Binder mutations against a bacterial C_GCAxxG_C_C family protein

The target is a C_GCAxxG_C_C family protein from Bacteria.

Target sequence: MEDRIQKAVELFKSGYNCSQSVVAAFADMYGFTQEQAVRMSASFGGGIGRMRETCGAACGLFLIAGLETGATEATDREGKAANYAVVQELAAEFKKRNGSLICGELLGLKKKEPISTVPEERNTQYYSKRPCAKMVEEAARIWVEYLEKHPK

Starting binder sequence: GMTEREAAELIEREILELAGEDENPPELFFEYEDEVWEELEDYGFSPREAARILAEALRRIKASQ

Structures and outcomes alike are computed rather than measured, with each effect judged from a predicted interface.

1. What happens if the binder's second helix takes Y to M at position 43? The starting design cannot be placed reliably on the target, so Y43 has no contacts we can trust. Result: The mutation is predicted to be tolerated, without a gain. The mutant's placement is also uncertain, and the starting sequence remains the best design so far.

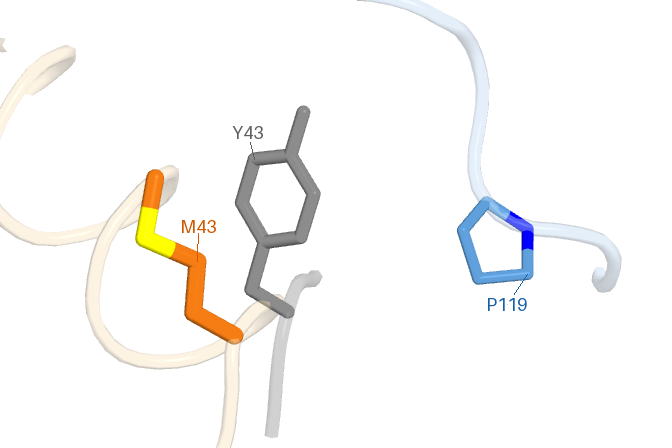
Y to M at binder position 43 is shown with target P119, with the old side chain gray, the new one orange and the target blue. Dashes in these pictures mark polar contacts in a single prediction; a bond that most other predictions lack is treated as absent in the text.

2. What about W to Q at position 37, which trades a large aromatic group on the second helix for a polar amide? The partners of W37 are likewise unknown. Result: The modelled interface deteriorates, and W37 stays. Losing a broad nonpolar surface may be the cost, but neither design has a dependable pose in which to check that idea.

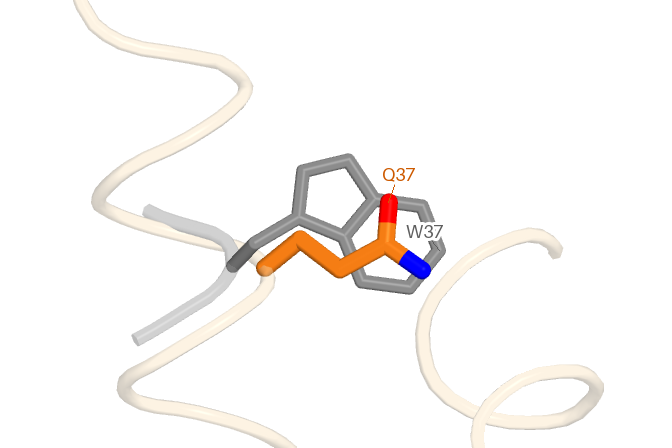
W to Q at binder position 37 is shown with the old binder laid onto the new pose and no target residue close enough to draw.

3. How does the first helix respond to L to S at position 18? A small hydroxyl-bearing side chain replaces a leucine whose contacts cannot be assigned. Result: Predicted affinity is about the same, and the mutation is not kept. Serine generally suits a helix less well than leucine, but with the binder still unsettled, we learn little about this site.

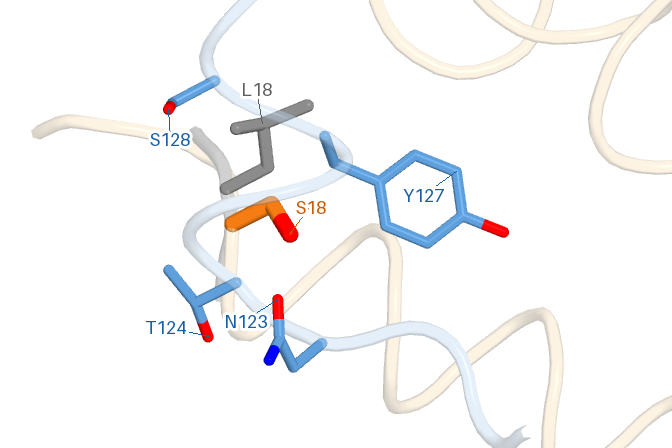
L to S at binder position 18 is shown with target N123, T124, Y127 and S128.

4. Does E to Y at position 14 make a difference? This first-helix glutamate, with no established partner, gives up its charge for an aromatic ring. Result: There is no clear predicted gain or loss, so E14 stays. Where the mutant sits on the target remains an open question.

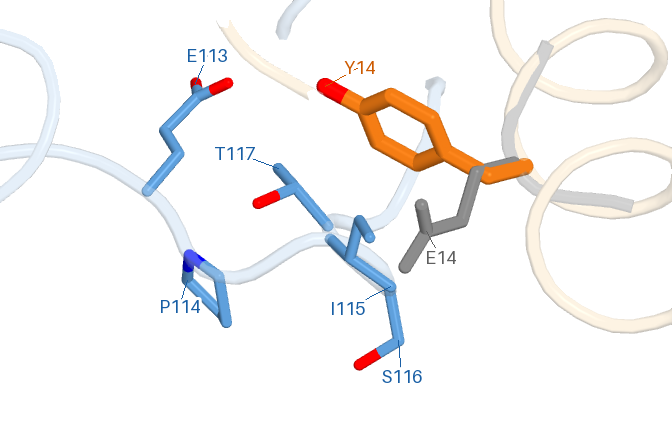
E to Y at binder position 14 is shown with target E113, P114, I115, S116 and T117, the old binder laid onto the new pose.

5. What if we keep a charge but shorten its reach, with E to D at position 38? What E38 touches from the second helix is uncertain in the starting design. Result: The modelled interface is essentially unchanged, and the mutation is set aside. Neither length of acidic side chain gives this binder a reliable placement.

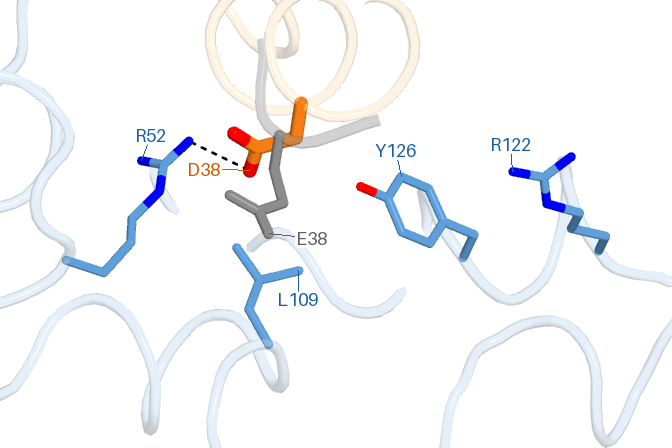
E to D at binder position 38 is shown with target R52, L109, R122 and Y126.

6. What would you expect from F to E at position 30? An acid replaces a hydrophobic ring on the second helix, again with no trustworthy contacts to guide us. Result: The mutation is expected to hurt, so the starting sequence is still the best design so far. The ring may offer packing that a carboxylate cannot, though there is no firm pose to confirm it.

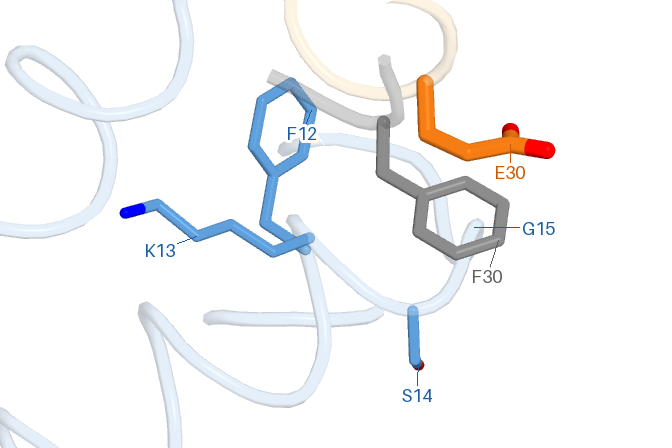
F to E at binder position 30 is shown with target F12, K13, S14 and G15.

7. What comes of combining W to F at position 37 with E to M at position 39? Both sit on the second helix, and neither old residue has defined partners. Result: The modelled interface improves, and this mutant becomes the best design so far. The binder now takes a credible pose, with F37 against target R50 and M39 against target N123 and Y126. Nonpolar packing probably helps to seat the helix, but this comparison alone cannot divide the credit between the mutations.

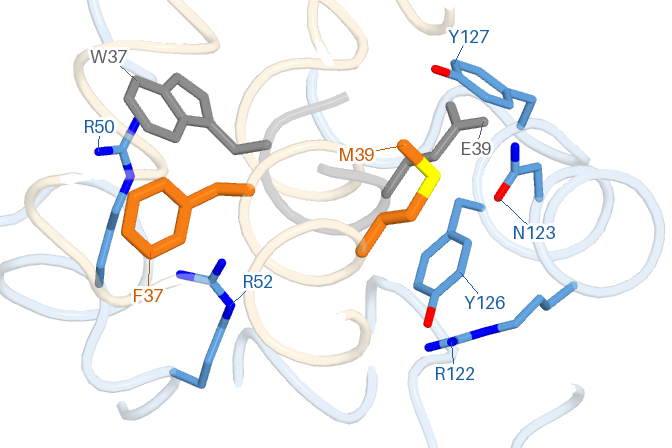
W to F at binder position 37 and E to M at position 39 are shown with target R50, R52, R122, N123, Y126 and Y127.

8. What does M to E at position 39 do when F37 is left in place? It restores the acid where methionine rests on target N123 and Y126. Result: Predicted affinity is lower, so M39 is retained. E39 only grazes target Y127. Binder E31 gains a salt bridge to target R130, but binder E14 loses its hold on target N123 and Y127, and binder E38 leaves target L109. Methionine therefore contributes in its own right, probably because it lies against an aromatic surface more readily than a charged group does.

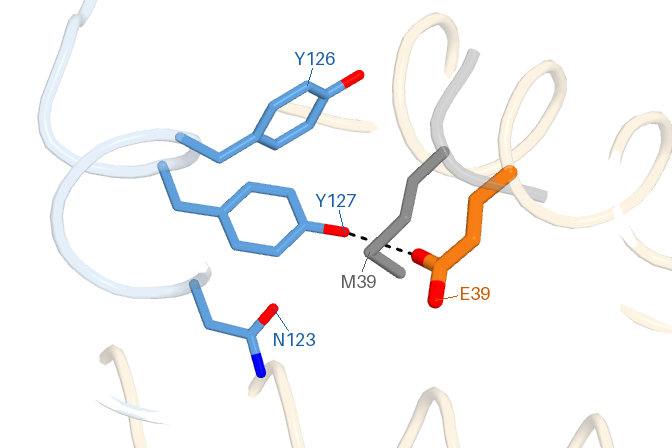
M to E at binder position 39 is shown with target N123, Y126 and Y127.

9. How does E to F at position 38 fare? In the best design so far, E38 forms a salt bridge with target R52 and leans on target L109 and Y126. Result: This is a predicted gain, and F38 is carried forward. It nestles among target G46, R50, R52, C103, L107 and L109, with a backbone hydrogen bond to R52. Binder F30, D34 and E35 gain contacts with target K13, G46 and P131, respectively, although binder E14 lets go of target N123 and binder D34 loses a backbone hydrogen bond to target R52. Filling a largely nonpolar pocket seems to outweigh the lost salt bridge.

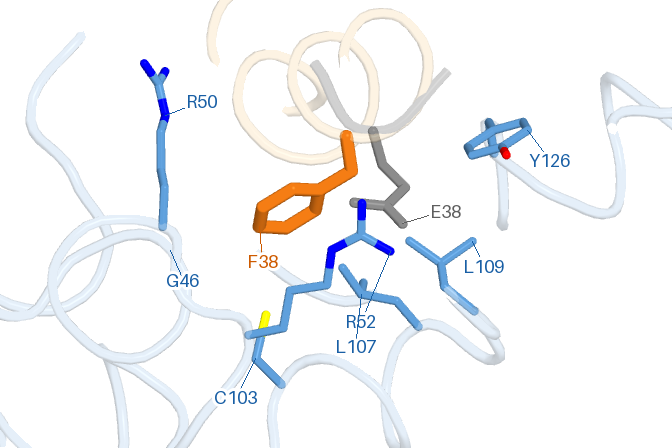
E to F at binder position 38 is shown with target G46, R50, R52, C103, L107, L109 and Y126.

10. Does an added hydroxyl matter, as in F to Y at position 37? The existing ring lies against target R50. Result: The mutation is predicted to be neutral, and F37 stays. Tyrosine meets the same arginine, while binder Y32 gains a hydrogen bond to the backbone of target R130. The ring is probably the useful feature, which would also fit the predicted loss with glutamine here.

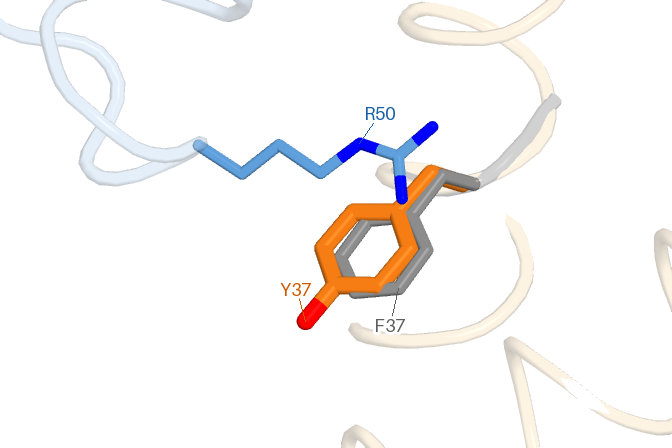
F to Y at binder position 37 is shown with target R50.

11. And what of another exchange of rings, F to H at position 38? Phenylalanine occupies the pocket lined by target G46, R50, R52, C103, L107 and L109. Result: The modelled interface deteriorates, so F38 is kept. Histidine hydrogen-bonds to target R52 but retains packing only with R52 and L109. Binder D42 loses its salt bridge to target R52, while binder E31 picks up target A133. The smaller, more polar ring probably fills the pocket less well.

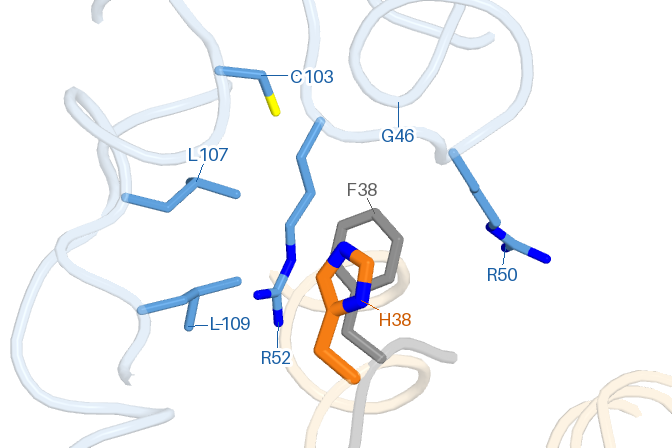
F to H at binder position 38 is shown with target G46, R50, R52, C103, L107 and L109.

12. What follows from E to D at position 27 together with L to W at position 28? Near the start of the second helix, E27 touches target K13 and L28 touches target R130. Result: The predicted loss is large, and neither mutation is kept. The binder no longer has a reliable placement. A shorter acid might lose reach and a bulky indole might crowd its neighbours, but this mutant cannot separate those possibilities.

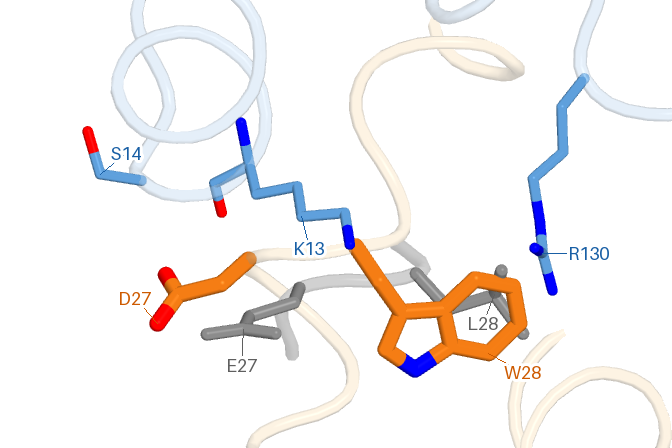
E to D at binder position 27 and L to W at position 28 are shown with target K13, S14 and R130, the mutant laid onto the earlier design's pose.

13. How about D to Y at position 42, toward the other end of that helix? D42 makes a salt bridge with target R52, rests against target I115 and Y126, and hydrogen-bonds to Y126. Result: The mutation is predicted to be damaging, and D42 stays. Tyrosine offers only a hydrogen bond to target R52. Binder F38 also loses its backbone hydrogen bond to that arginine, and binder V36 loses its packing with target Y127. A compact negative charge appears to suit this spot better than a large neutral ring.

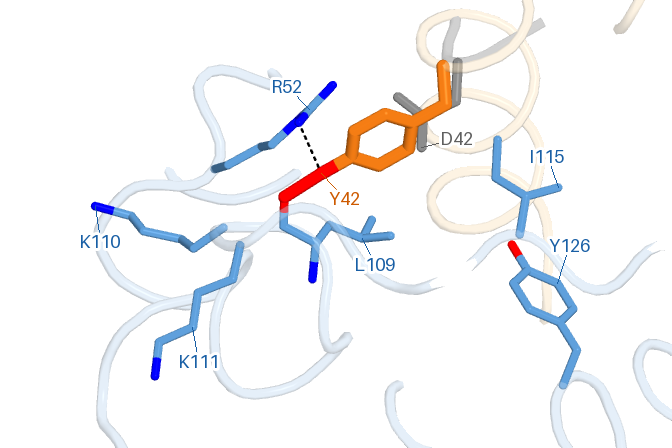
D to Y at binder position 42 is shown with target R52, L109, K110, K111, I115 and Y126.

14. What does E to D at position 27 do by itself? The glutamate lying against target K13 is shortened by a methylene group. Result: Predicted affinity is lower, so E27 remains. Aspartate scarcely reaches the lysine, suggesting that length matters even when charge is preserved. The loss is smaller than in mutant 12, which implies that W28 added harm there, alone or in concert with D27.

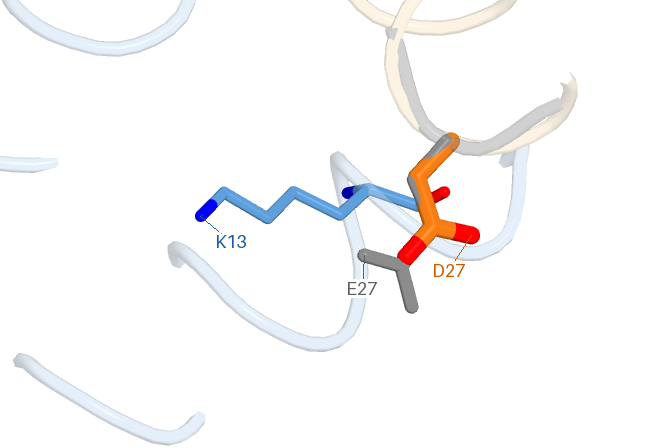
E to D at binder position 27 is shown with target K13.

15. Back on the first helix, what is the effect of L to A at position 18? In the best design so far, L18 sits against target Y127. Result: The mutation is predicted to be advantageous and is carried forward. Alanine still touches Y127. Binder E14 regains its hydrogen bond and packing with target N123, and binder Y32 bonds to the backbone of target Y126, while binder D42 loses its packing with target I115 and hydrogen bond to Y126. A small, helix-friendly side chain may let the binder settle closer. Serine made no clear difference here, but it is more polar and was tried in a binder without a settled pose.

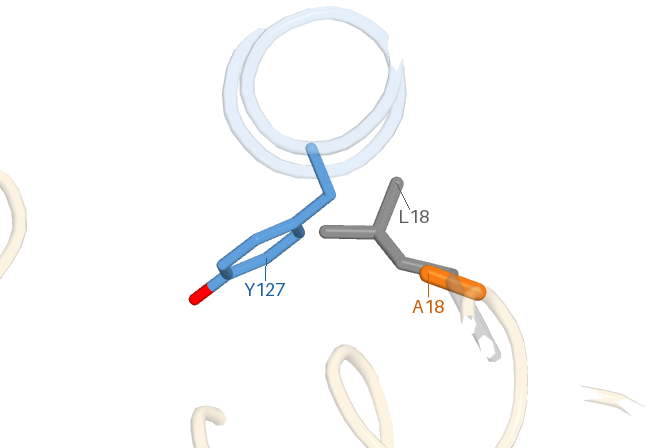
L to A at binder position 18 is shown with target Y127.

16. What do you predict for V to H at position 36? This second-helix valine makes only glancing contact with target Y126 and Y127. Result: The modelled interface improves, and H36 is kept. Histidine lies against target Y127 and hydrogen-bonds to it. Binder M2 now meets target P119, binder E14 shifts from target N123 to R122, and binder D34 loses its packing with target G46. The likely advantage is a longer side chain whose polar ring suits both the aromatic and the hydrogen-bonding character of tyrosine.

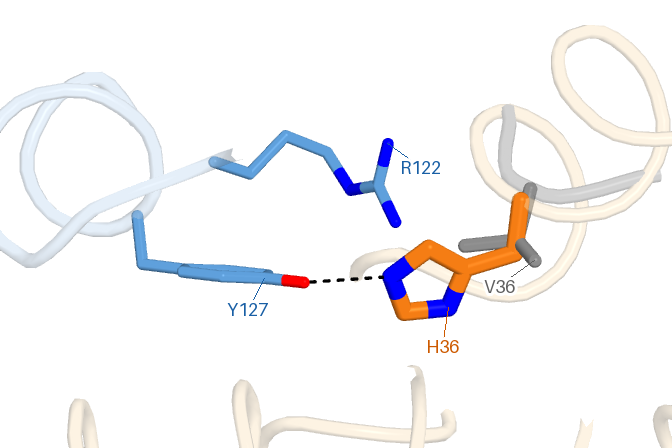
V to H at binder position 36 is shown with target R122 and Y127.

The best design overall is mutant 16, which carries A18, H36, F37, F38 and M39. Its modelled interface is far better than that of the starting design and is predicted with confidence.

Final binder sequence: GMTEREAAELIEREILEAAGEDENPPELFFEYEDEHFFMLEDYGFSPREAARILAEALRRIKASQ

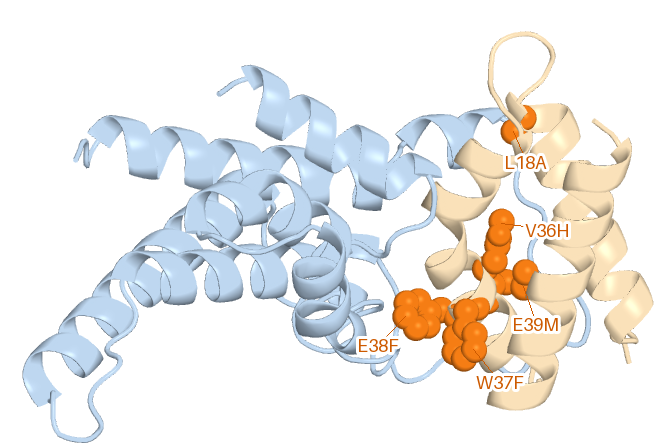
The whole final complex is shown with the target pale blue, the binder pale orange and the side chains that differ from the start as orange spheres.

So what does this target want from a binder? The predictions favor an interface carried mainly by the second helix, with a hydrophobic ring at binder position 38 filling the pocket around target C103, L107 and L109. Beside it, they accept phenylalanine or tyrosine at position 37 against target R50. They prefer methionine to glutamate at position 39, which in the final model rests on target P119 and R122.

Around target Y127, the predictions favor a small alanine at binder position 18 and a hydrogen-bonding ring at position 36. Binder E14, I15 and Y32 also meet that tyrosine, and binder Y43 lies along target T117 to P119. Acids complement the target's arginines: binder E33 and D34 pair with R50, E41 and D42 with R52, and E23 and E31 with R130, although of these acids only D42 is tested by mutation.

The predictions argue against glutamate at binder position 30, glutamine at 37, histidine at 38 and tyrosine at 42. They also favor keeping the full reach of glutamate at position 27, and above all avoiding aspartate there together with tryptophan at 28.